# Redesigning a minibinder against an Rrf2 family regulator

The target is an Rrf2 family transcriptional regulator from Candidatus Hydrogenedentes: MISKTAKHALRACIILAQTPEDECRGAASIAGEIDAPANYLGKLLKTLAERGVLDSQKGAGGGFHLAKPAEKTLLIDIVDPFDKVSAWKGCLLGNGACSPKNPCAMHNRAAAVRDAYLDMMQKATLAEVAGKGGPAV

The starting binder is a 71-residue helical protein: FRHQIAALKAAVDNGNFDHYDYYELFEKAAKDNGEIGRQLDGLLDELLKAKNVDEQRAVLDKAEKLVDQLD

The binder's D18, H19, Y20 and D21, where a loop enters helix 2, gather around the target's K4 and T5. Binder Y20 also rests against target H8 and Y40, and binder Y23 against target P37 and Y40. On helix 3, the binder's D41, L44, D45 and L48 surround target K43, with L48 also reaching target L44 and F82. The backbone of binder A50 hydrogen-bonds to target K84.

Every structure and outcome here is a computer prediction, untested by experiment. Each mutant is built on and compared with the working design, the best one so far. Replacements always refer to the binder.

## 1. Y20E/L48K/A50V

Y20E/L48K/A50V scores far below the working design. The model cannot place it reliably on the target, so its contacts are unknown. Charges replace the Y20 ring, which lay against target K4, H8 and Y40, and the L48 side chain, which lay against target K43, L44 and F82. Burying either charge would probably be costly.

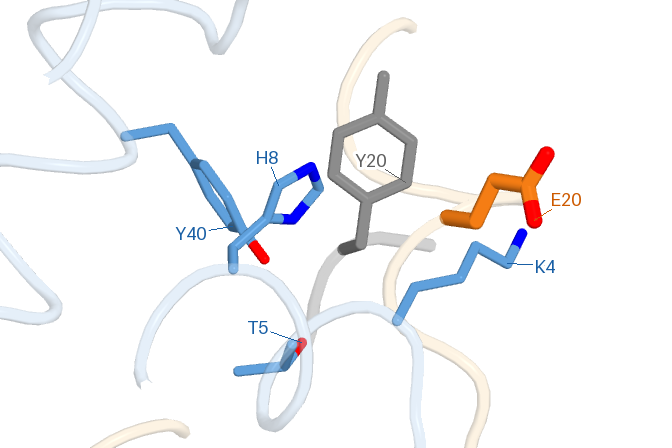
Y20E, laid onto the earlier design's pose near target K4, T5, H8 and Y40, with the old side chain gray, the new one orange and target residues blue. Only one of the repeated predictions is pictured each time, with dashes for its possible hydrogen bonds; the text counts only contacts that most of the models share.

## 2. D18H/H19N/Y23F

With D18H/H19N/Y23F, the binder is predicted to bind much more weakly, and in a different pose. D18's hydrogen bonds to target K4 and T5 disappear as H18 moves against target W88, and N19 makes no lasting contact. F23 now sits among target T5, Y40, K43, L44 and F82. Losing the polar anchor may be what lets the binder wander.

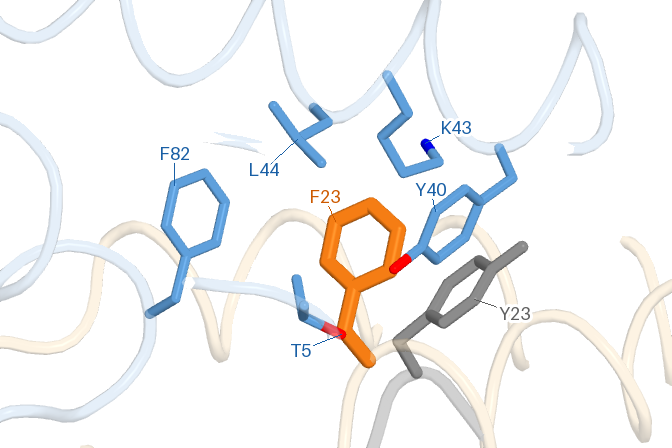
Y23F with target T5, Y40, K43, L44 and F82, the old binder laid onto the new pose.

## 3. H19Q/Y20M/L48M

H19Q/Y20M/L48M is expected to hurt. Q19 gives up the histidine's contacts with target T5 and hydrogen-bonds to the backbone of target F82. M20 keeps target H8 and Y40 but trades K4 for P37, while M48 trades target F82 for Y40. Binder E24 gains a salt bridge to target K4, but flexible side chains may fit this surface less snugly than the originals.

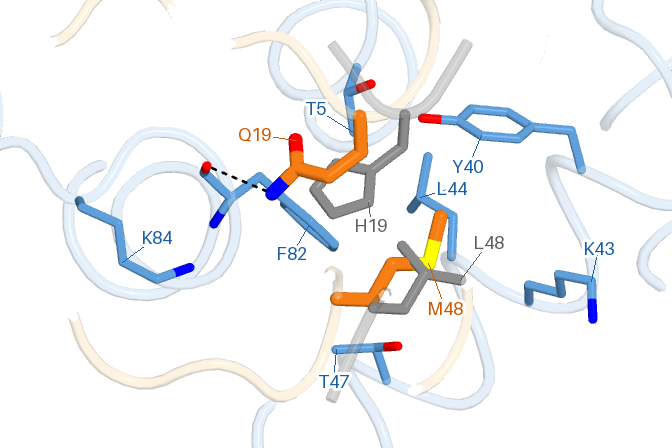
L48M and H19Q beside target T5, Y40, K43, L44, T47, F82 and K84.

## 4. D18W/Y20T/K51W

D18W/Y20T/K51W comes out far behind in the prediction. The pose shifts, with W18 against target S3, F82 and D83, and W51 against target K84 and A87. The small T20 only grazes target K4, and binder H19 leaves target T5 and F82. The new tryptophan contacts apparently cannot make up for the disrupted core of the interface.

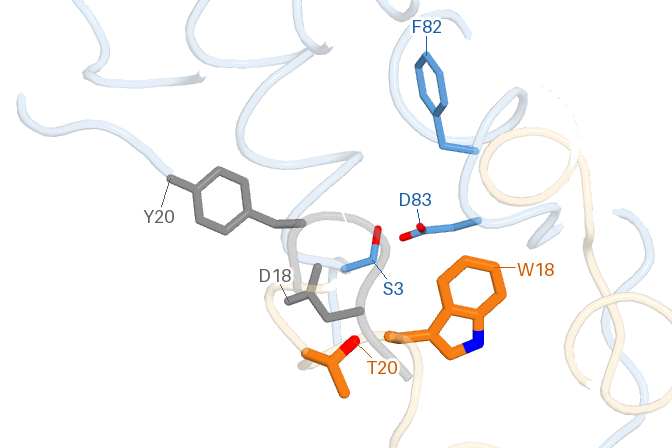
D18W and Y20T with target S3, F82 and D83, the old binder laid onto the new pose.

## 5. Y20F/D41Y/L48R

Y20F/D41Y/L48R is expected to hurt badly, and no dependable pose emerges. F20 lacks only the tyrosine's hydroxyl. Y41, however, removes the charge that paired with target K43, and R48 puts a positive charge beside that same lysine. Helix 3 is a plausible culprit, though Y20F cannot be cleared.

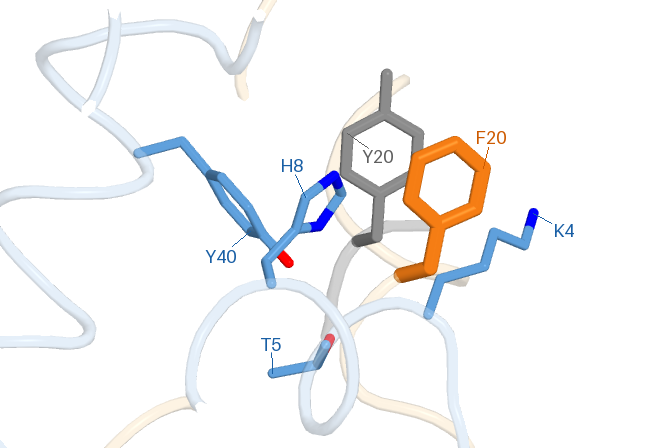
Y20F near target K4, T5, H8 and Y40, laid onto the earlier design's pose.

## 6. K9Y/G42S/V53A

K9Y/G42S/V53A scores above the working design and takes its place. None of these positions holds a steady contact with the target before or after, so the interface does not explain the gain. Serine in place of glycine could steady helix 3, but the replacements are not tested separately.

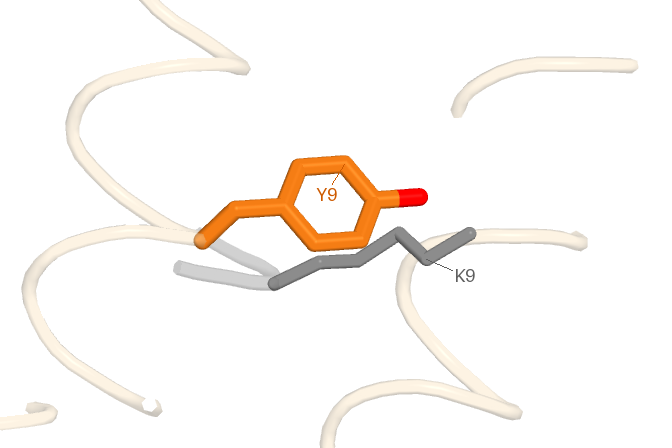
K9Y, with no target residue near enough to draw.

## 7. Y22F/E27Q/D32V

The prediction puts Y22F/E27Q/D32V behind. These helix 2 positions stay clear of the target, yet binder D21 loses its salt bridge to target K4, and binder L48 loses touch with target L44. The effect seems indirect, perhaps a small change in how the helices sit.

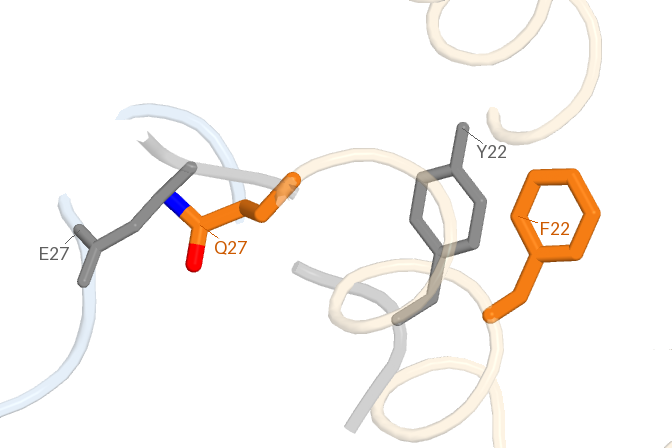
Y22F and E27Q, with no target residue in drawing range.

## 8. Y23E/E27Q/K28A

Y23E/E27Q/K28A scores about level with the working design, which stays. E23 lies against target P37 and Y40 as the tyrosine did, and Q27 brushes target P37. Binder A50 loses its backbone hydrogen bond to target K84. Neither that bond nor a ring at position 23 appears essential.

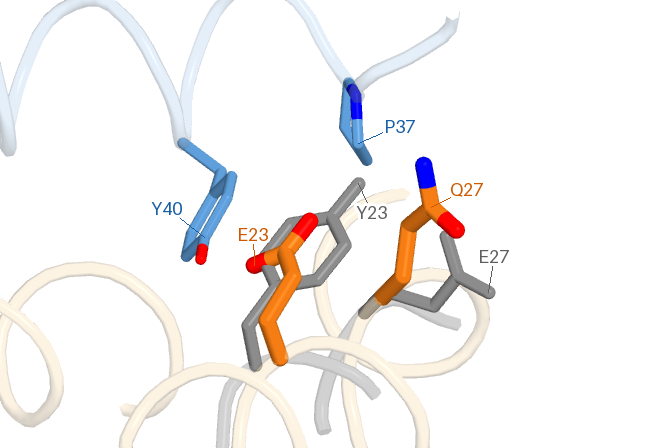
Y23E and E27Q next to target P37 and Y40.

## 9. Y20F/Y23E/L44I

Y20F/Y23E/L44I is predicted to bind far more weakly, with no reliable placement. Since Y23E was tolerated in mutant 8, suspicion falls on the other replacements. F20 drops the hydroxyl from a ring that lay by target H8, while I44 puts a beta-branched side chain into helix 3, where leucine lay against target K43.

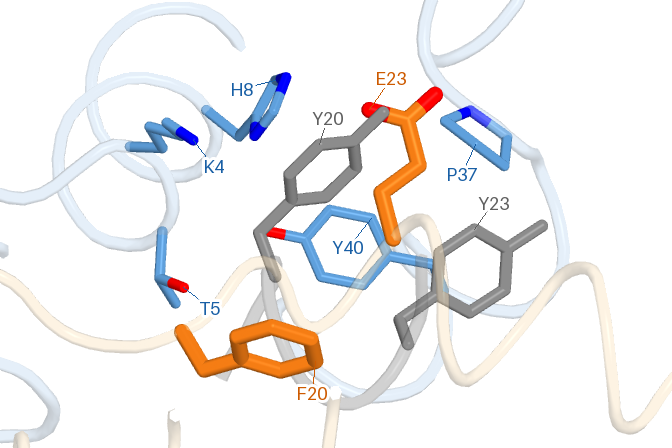
Y23E and Y20F, laid onto the earlier design's pose, with target K4, T5, H8, P37 and Y40.

## 10. Y20M/Y23R/A50V

Y20M/Y23R/A50V falls far behind in the prediction, and its position on the target is uncertain. M20 still allowed a pose in mutant 3, so the lost ring is unlikely to be the whole story. R23 brings a positive charge toward a lysine-rich site, and V50 adds bulk to the loop near target K84.

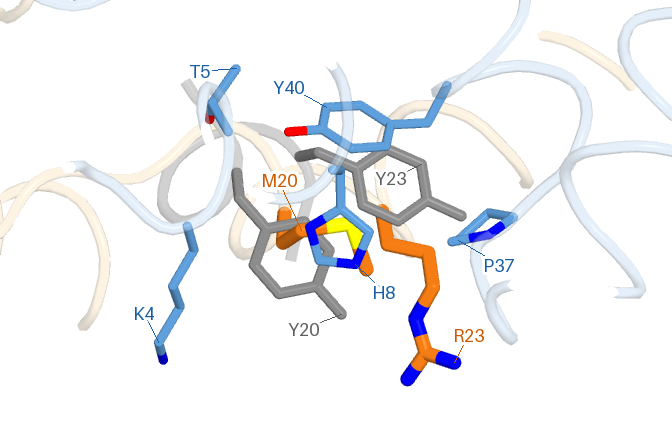
Y20M and Y23R with target K4, T5, H8, P37 and Y40.

## 11. H19Q/Y23W/D45E

H19Q/Y23W/D45E scores below the working design despite gaining polar contacts. Q19 adds a hydrogen bond to target T5, E45 pairs with target K46 as well as K43, and binder K49 pairs with target E50. W23 keeps the tyrosine's partners. The histidine's contact with target F82 is gone, however, and may be worth more than salt bridges at the edge.

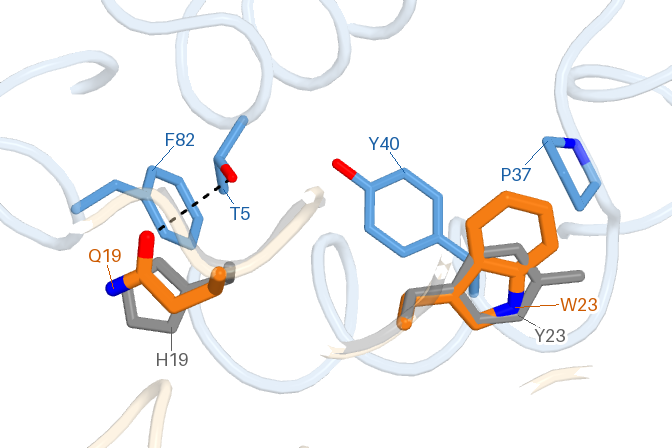
H19Q and Y23W among target T5, P37, Y40 and F82.

## 12. Y20V/Y23F/K51D

A large loss is predicted for Y20V/Y23F/K51D. F23 stays on target P37 and Y40, and D51 forms a salt bridge with target K84. But V20, while still touching target K4 and Y40, loses H8 and the backbone hydrogen bond to T5. Valine is probably too short to stand in for the tyrosine.

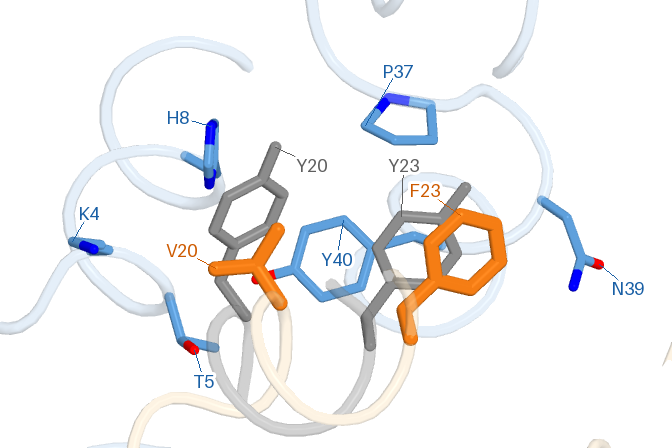
Y20V and Y23F with target K4, T5, H8, P37, N39 and Y40.

## 13. Y23W/L48F/K51I

Y23W/L48F/K51I is predicted to bind more weakly. W23 and I51 leave their contacts much as they were, while F48 adds target Y40 to the leucine's partners. Meanwhile, binder H19 loses target F82, and binder A50 loses its bond to target K84. The larger ring at 48 may crowd its neighbors.

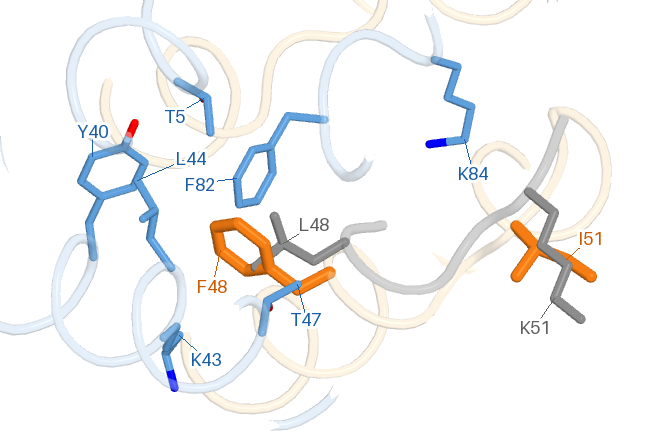
L48F and K51I with target T5, Y40, K43, L44, T47, F82 and K84.

## 14. D18N/Y23L/K49R

D18N/Y23L/K49R scores far lower. L23 keeps target P37 and Y40, and R49 drops only a faint contact with target E50. N18 still touches target K4 but loses the aspartate's hydrogen bonds. Binder H19 gains a bond to target T5 but leaves F82, and binder Y20 loses its backbone bond to T5. Backbone NH groups at the start of a helix suit a negative charge, which may be why the neutral amide is a poor substitute.

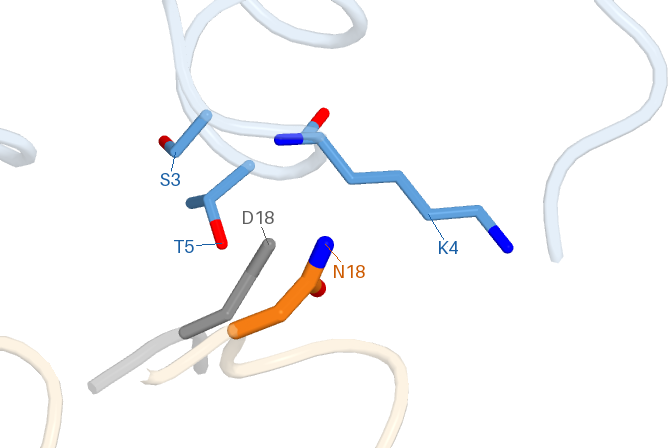
D18N beside target S3, K4 and T5.

## 15. D21E/Y23W/A50Y

D21E/Y23W/A50Y is expected to hurt a great deal. E21 preserves the salt bridge to target K4, and W23 stays on target P37 and Y40. Y50 loses the backbone bond to target K84, but mutant 8 lost that harmlessly. The contacts do not explain so large a drop, though a bulky residue may strain the loop.

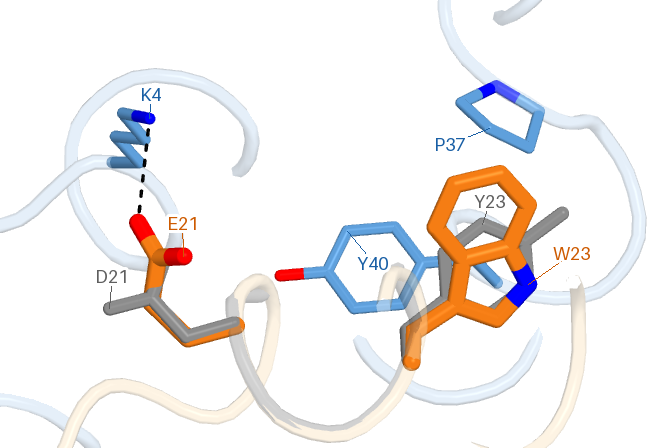
Y23W and D21E near target K4, P37 and Y40.

## 16. D21W/Y23L/D45G

D21W/Y23L/D45G comes out behind in the prediction. L23 holds the usual contacts, but W21 gives up the salt bridge to target K4, and G45 gives up the one to target K43. Removing these acids probably weakens the match to the target's lysines, and glycine may also loosen helix 3.

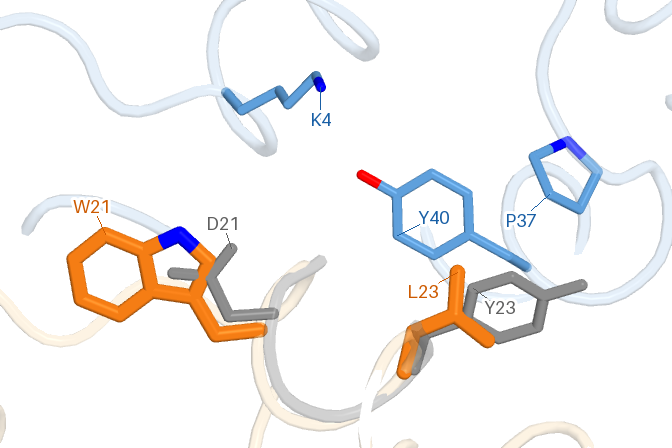
Y23L and D21W with target K4, P37 and Y40.

## 17. N14Q/Y23E/V67T

N14Q/Y23E/V67T is predicted to bind more tightly and becomes the working design. E23 keeps target P37 and Y40, and binder E27 now also rests on P37. Q14 and T67 make no steady target contact. Extra negative charge may suit this site, but Y23E was part of a level result in mutant 8, so it cannot take the credit alone.

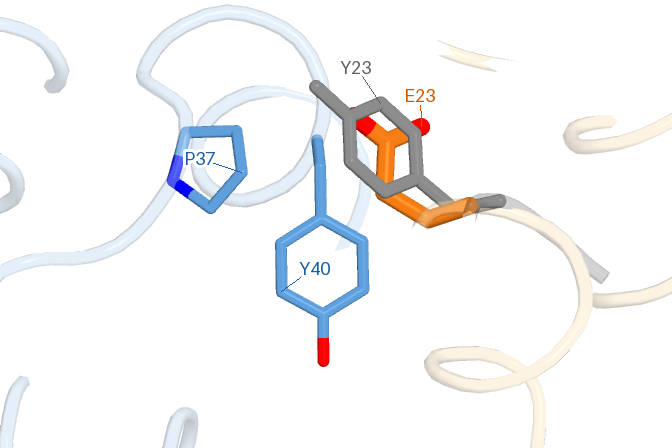
Y23E against target P37 and Y40.

## 18. Y22F/K28A/N33S

Y22F/K28A/N33S scores below the working design. These helix 2 positions have no steady target contact in either form, leaving the loss unexplained. Y22F also appears in mutant 7, which hints that the hydroxyl matters within the binder.

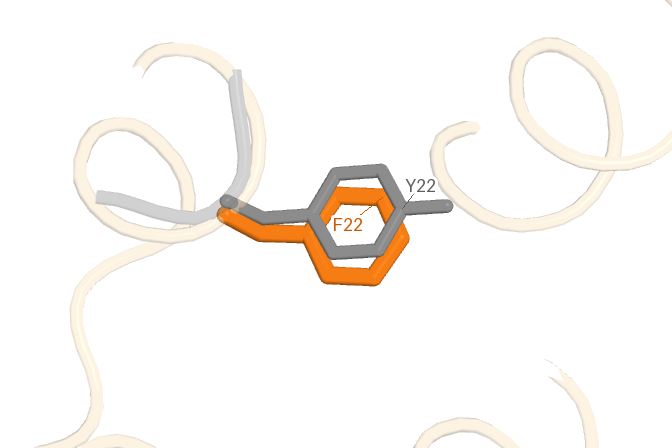
Y22F, too far from the target for any of its residues to be drawn.

## What the target wants

The best design is mutant 17, which carries K9Y/N14Q/Y23E/G42S/V53A/V67T. It scores above the start and has a confidently predicted interface.

Its sequence is: FRHQIAALYAAVDQGNFDHYDYEELFEKAAKDNGEIGRQLDSLLDELLKAKNADEQRAVLDKAEKLTDQLD

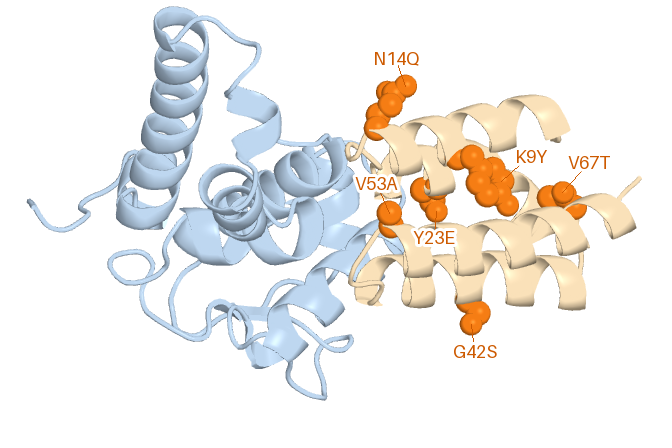
The final complex, with the target pale blue, the binder pale orange and the side chains that differ from the start as orange spheres.

The predictions favor keeping the binder's D18, H19 and Y20: an aspartate to hydrogen-bond with target K4 and T5, a histidine against target T5 and F82, and a tyrosine among target K4, H8, P37 and Y40. They also favor leucines at binder 44 and 48, both against target K43, with L48 reaching target L44 and F82. Around this core, they favor acids, with binder D21 facing target K4 and binder D41 and D45 facing target K43.

Binder position 23 is more flexible. Many side chains reach target P37 and Y40 from there, and glutamate serves in the best design.

The predictions argue against shrinking Y20, neutralizing D18, putting a positive charge at 48, enlarging A50, or trading core contacts for new ones at the edge. Because replacements always come in groups, these are patterns rather than isolated effects. Both predicted gains leave the core residues intact and mostly change positions away from the target.